# Designing a minibinder against a Bacillus adenosylcobinamide kinase

The target is the bifunctional adenosylcobinamide kinase/adenosylcobinamide-phosphate guanylyltransferase from Bacillus.

Target sequence: MQFITGGTFNGKSRWVKENIDREREWLKLFHSETMPHPAGYEGLVVMEGLEYLVLSELRKGRNGDDVRMDFLSLFLKWKSWEDVSANEIIWIGSDISKGIVPIEAETRLWRDVTGWVYQDLVRESKEVYEIWFGLPTLLKG

Starting binder: SSEEEREKEELRRRIEEIKKLLEEFEKALKKLGDKASPLLRIMFSSLKEQVKGIEEGLNEMPFDRGMVEFGMDDFYENLDVAMRLLKRERRRQ

All structures and binding effects described here are computer predictions, not measurements.

1. What does Ser46Ala + Glu49Phe do in the binder's second helix? Computed binding goes down, and the starting design remains the running best. Originally, Ser46 rests against the target's Phe133 and Glu49 only grazes its Arg14. The variant trades an acid near that arginine for a bulky ring, but it cannot be placed reliably on the target, so its contacts offer no explanation.

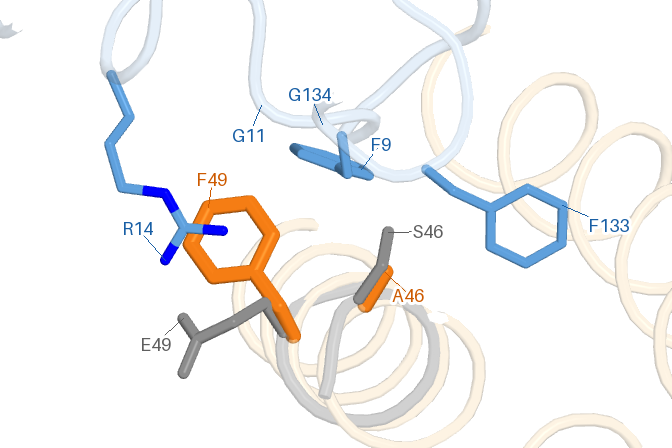
Ser46Ala + Glu49Phe near target Arg14 and Phe133, with old side chains in gray, new ones in orange and target residues in blue. Here and below, any dashes link polar atoms that lie close in one sampled model; the discussion ignores those that don't recur across predictions.

2. What about Ser46Ala alone? The predicted effect is neutral, and the substitution is not kept. Alanine meets the target's Phe133 just as serine does, so the hydroxyl seems dispensable. This points to Glu49Phe, alone or in combination, as the cause of the previous loss.

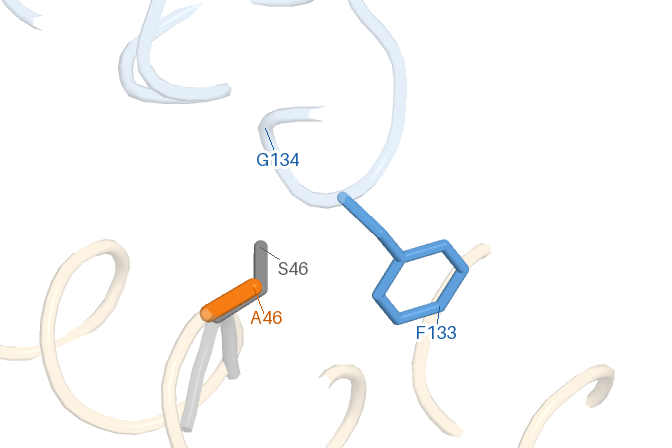
Ser46Ala beside target Phe133 and Gly134.

3. How does Gly66Lys fare in the third helix? Computed binding stays about level, so Gly66 stays. Where glycine has no steady contact, lysine reaches the target's Trp110 and forms salt bridges with Glu104 and Glu106. It also approaches the like-charged target Arg59, and binder Phe70 loses touch with target Thr107. These costs may cancel the new attractions.

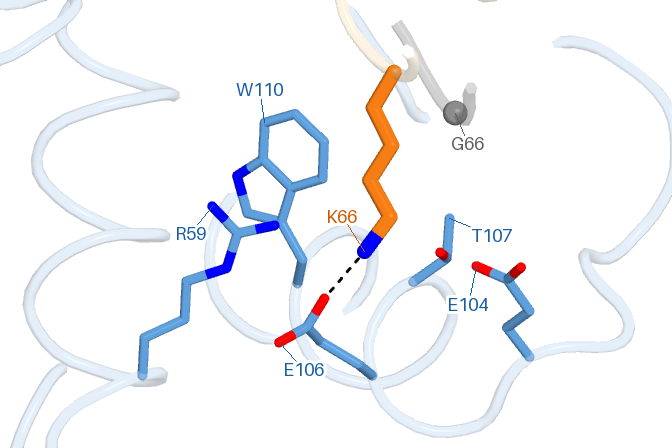
Gly66Lys with target Arg59, Glu104, Glu106 and Trp110.

4. What follows from Leu47Ile + Ile54Thr + Met61Ser + Phe70Ala? The variant is predicted to destabilize the complex severely and is dropped. The original side chains all cover nonpolar parts of the target: Leu47 on Phe133, Ile54 on Phe9, Met61 on Phe30, and Phe70 on Ile96, Pro102, Thr107 and Trp110. No trustworthy binding arrangement emerges for the variant. Losing so much hydrophobic surface is a plausible cause, though no single substitution can be blamed.

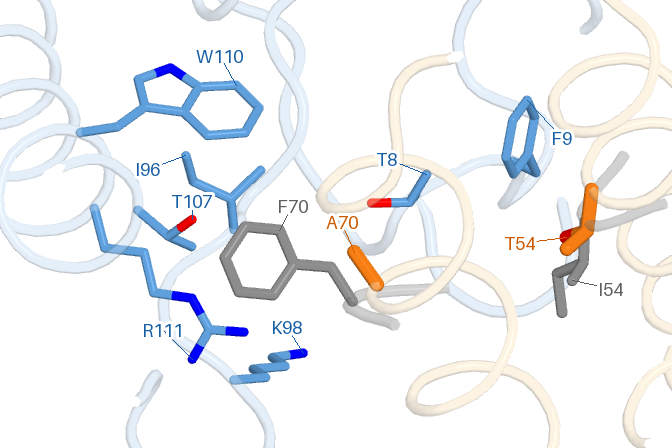
Ile54Thr and Phe70Ala near target Phe9, Ile96 and Trp110.

5. Does Glu49Asp, a shorter acid in the second helix, make a difference? It makes essentially none in silico and is not kept. Aspartate turns a glancing contact with the target's Arg14 into a salt bridge. Such a pair may gain little overall, since both charges also interact well with water.

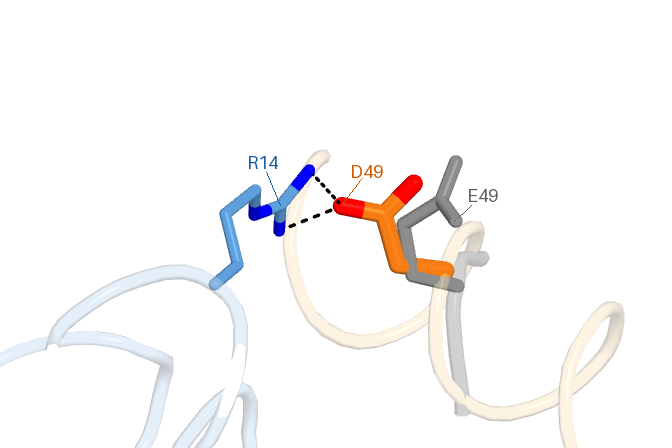
Glu49Asp beside target Arg14.

6. How does Ser46Thr + Asp74Asn compare? It underperforms the running best in silico and is set aside. Thr46 still meets the target's Phe133. In the third helix, Asn74 stays against target Gly7 but lacks the aspartate's hydrogen bond to the Thr8 backbone. The binder's loop picks up contacts with target Tyr52 and Arg59, while Ile42, Leu47 and Ile54 lose their respective target partners Leu135, Phe133 and Phe9. The second helix appears to loosen, and either substitution could be responsible.

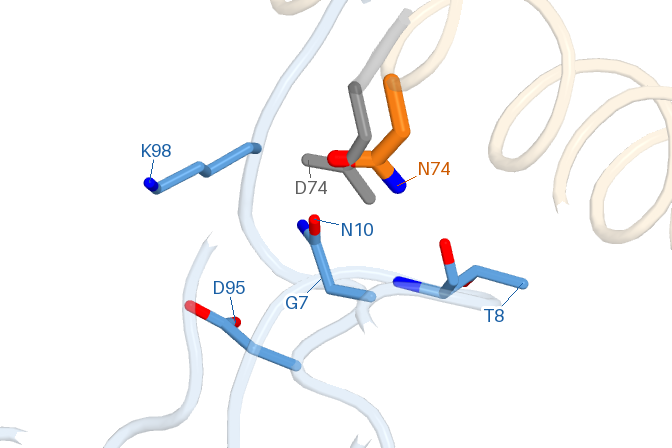
Asp74Asn with target Gly7, Thr8 and Asn10.

7. What happens with Ser46Ala + Phe70Ile? The result is a predicted loss, leaving the starting design in place. Ala46 keeps its contact with the target's Phe133, but Ile70 touches only target Ile96, giving up Pro102, Thr107 and Trp110. Since Ser46Ala is neutral alone, the smaller side chain at 70 probably leaves this patch underfilled in this background.

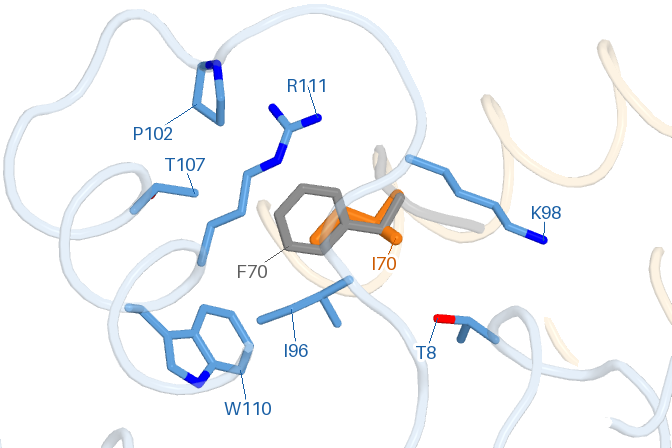
Phe70Ile with target Ile96, Pro102, Thr107 and Trp110.

8. And Gly53Asp + Gly66Leu + Phe70Ile + Glu77Asp? Computed binding goes up, and all four enter the new running best. In the second helix, Asp53 lies against the target's Phe9, which glycine only brushes. In the third, Leu66 adds a contact with target Trp110, and Ile70 now touches both Ile96 and Trp110. Asp77, like the glutamate, remains peripheral near target Lys98. Leucine may make up for the missing ring at 70, and replacing glycines generally steadies helices, but the credit belongs to the set.

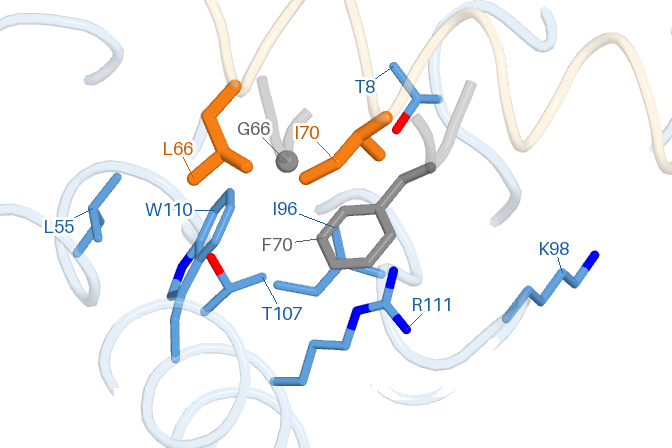
Gly66Leu and Phe70Ile near target Leu55, Ile96 and Trp110.

9. What is the effect of Asp73Ala in the third helix? It brings a predicted gain and is carried forward. In the running best, Asp73 has no steady partner, whereas alanine settles against the target's Gly99 and Ile100. A small, helix-friendly methyl group probably suits this nonpolar stretch of loop better than a charge that needs water.

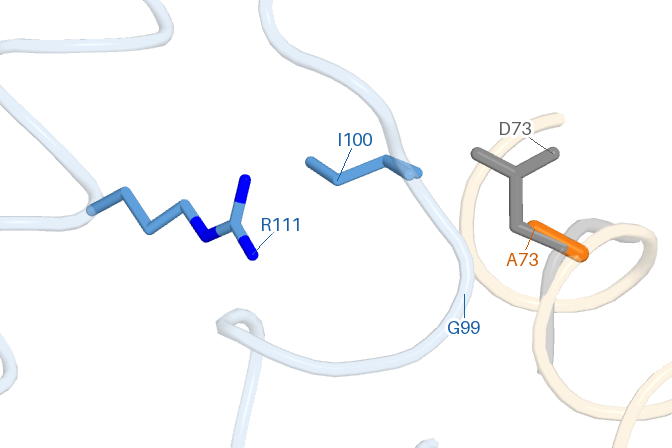
Asp73Ala beside target Gly99 and Ile100.

10. How does Asp53Asn perform? The predicted effect is negative, so Asp53 stays. Both side chains lie on the target's Phe9, but only aspartate forms a salt bridge with its Arg14, a contact present in the running best. Nearby hydrogen bonds shift too: binder Gln50 loses the target's Thr8 backbone, and binder Asp74 switches to it from target Asn10. Because the two side chains are so similar in shape, the charge seems to matter here.

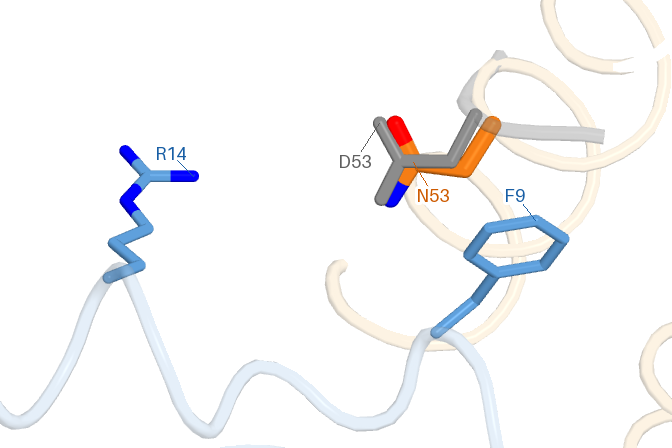
Asp53Asn with target Phe9 and Arg14.

11. What comes of Leu66Phe + Val81Ile, both in the third helix? Computed binding falls sharply, and neither is kept. Phe66 touches the target's Thr107 as well as Trp110, and Ile81 stays on its Trp132. Elsewhere, binder Met67 loses target Phe30, while binder Met61 and Asp74 gain polar contacts with target His31 and Lys98. The larger side chains may disturb the fit, but these contacts do not explain so large a loss.

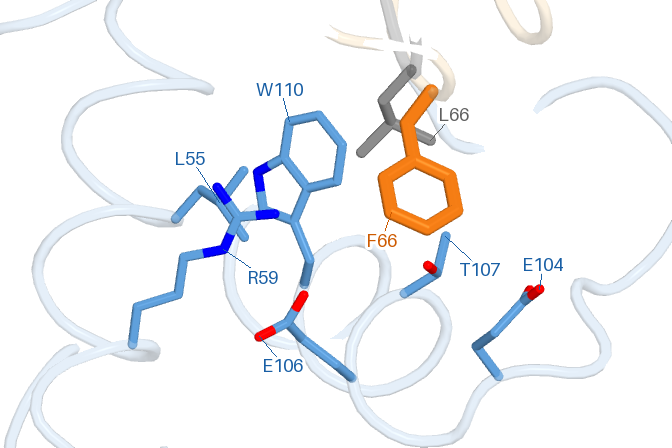
Leu66Phe near target Leu55, Thr107 and Trp110.

12. Does Phe63Tyr + Met83Arg change anything? Predicted binding is much the same, and the running best stands. Neither position 63 in the binder's loop nor 83 in its third helix contacts the target steadily, before or after. A new hydrogen bond from the binder's Met67 backbone to target Tyr52 brings no evident benefit.

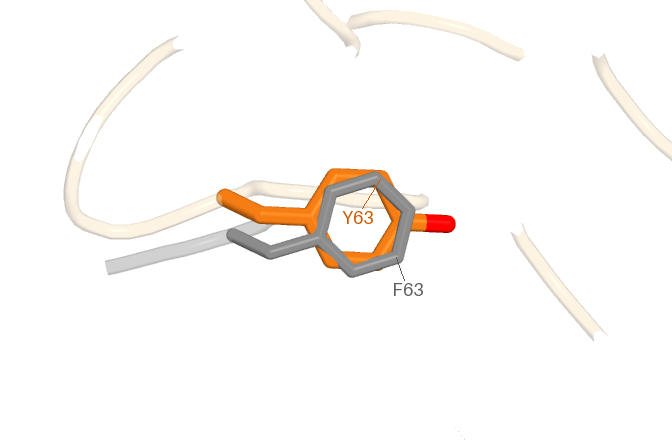
Phe63Tyr, with no target residue close enough to be drawn.

13. Where does Gln50Met + Asp74His lead? This variant outperforms the running best in silico and replaces it. In the second helix, Met50 gives up glutamine's hydrogen bond to the target's Thr8 backbone but offers its Phe9 a more hydrophobic partner. His74 loses the aspartate's bond to target Asn10, yet lies against Gly7 and Thr8 and hydrogen bonds to the backbones of Thr8 and Lys98. Linking two target loops may help, although the two substitutions cannot be judged separately.

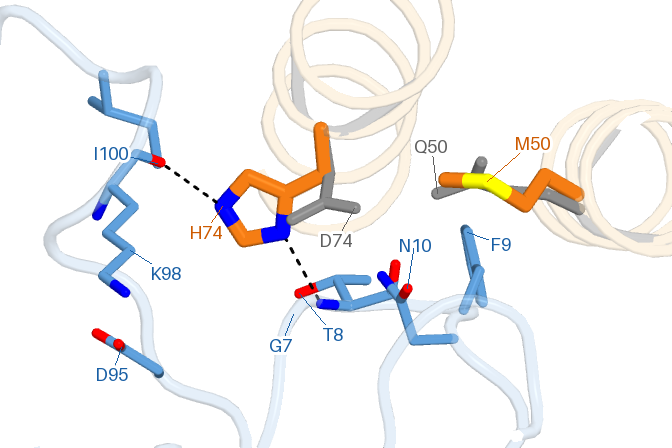
Gln50Met and Asp74His with target Gly7, Thr8, Phe9, Asn10 and Lys98.

14. How does the second helix take Leu39Gly + Ile54Phe? The predicted loss is large, and the pair is discarded. Gly39 forfeits a marginal contact with the target's Leu135, while Phe54 stays on its Phe9. Binder Asp64 and Asn78 gain contacts, but His74 loses both of its bonds to the target backbone and Met43 leaves target Trp132. Glycine may weaken the helix, or the ring at 54 may shift the binder.

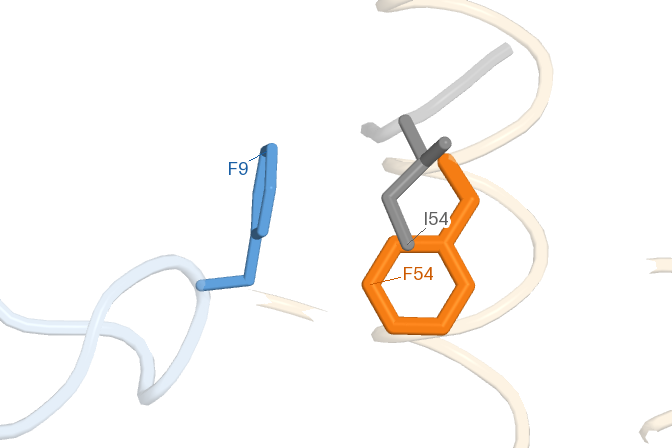
Ile54Phe beside target Phe9.

15. What about Met43Leu + Leu47Asn + Ala73Gly + Val81Leu? The predicted effect is strongly negative, so the running best is unchanged. Before the substitutions, Met43 and Val81 cover the target's Trp132 and Phe133, Leu47 adds to the cover on Phe133, and Ala73 meets Gly99 and Ile100. Afterwards, the binder has no dependable position on the target. A polar amide in the hydrophobic cluster and a glycine in the third helix are both suspects, as are the reshaped side chains at 43 and 81.

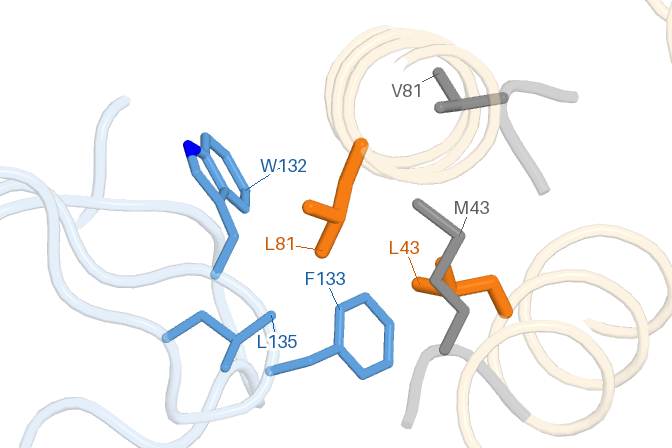
Met43Leu and Val81Leu near target Trp132, Phe133 and Leu135.

16. What does Phe63Tyr do on its own? Computed binding holds about steady, and Phe63 is retained. Neither ring finds a lasting partner on the target, and binder Pro62 loses its contact with target His31 at no clear cost.

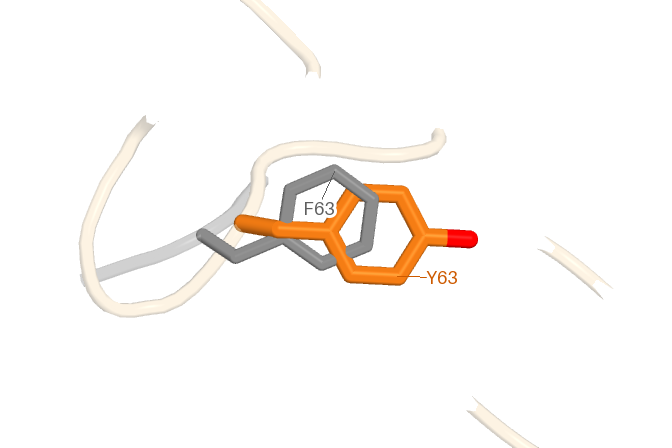
Phe63Tyr in the binder's loop, with no target residue near enough to show.

The best design overall is variant 13, which carries Gln50Met + Gly53Asp + Gly66Leu + Phe70Ile + Asp73Ala + Asp74His + Glu77Asp. It far outperforms the starting design in silico, and its interface is predicted with confidence.

Final binder: SSEEEREKEELRRRIEEIKKLLEEFEKALKKLGDKASPLLRIMFSSLKEMVKDIEEGLNEMPFDRLMVEIGMAHFYDNLDVAMRLLKRERRRQ

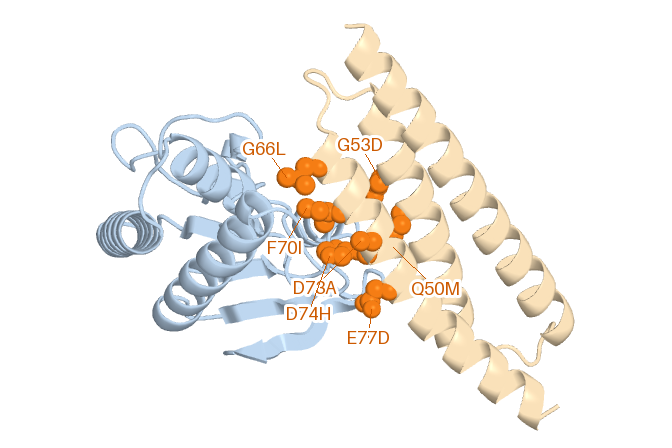
The final complex, with the target in pale blue, the binder in pale orange and side chains that differ from the start as orange spheres.

The predictions favor a binder that covers three aromatic patches on the target with mostly aliphatic side chains. Binder Met43, Leu47 and Val81 cover target Trp132 and Phe133, with serine or alanine at 46 and with Ile42 on neighboring Leu135. Met50, Ile54 and Met67 surround target Phe9. Leu66 and Ile70 share target Trp110, though isoleucine at 70 is favored only in the company of other substitutions.

Around these patches, the predictions favor alanine at binder position 73 against target Gly99 and Ile100, and an acid at 53 facing target Arg14. His74, introduced with Met50, bonds to the target's Thr8 and Lys98 backbones, and binder Asn78 bonds to target Asn10.

Combinations that strip hydrophobic contacts, put glycine into a helix, or place phenylalanine at binder positions 49, 54 or 66 are best avoided, though those changes are not tested singly. Extra salt bridges from 49 or 66, and the substitutions tried at 63 and 83, bring no predicted benefit.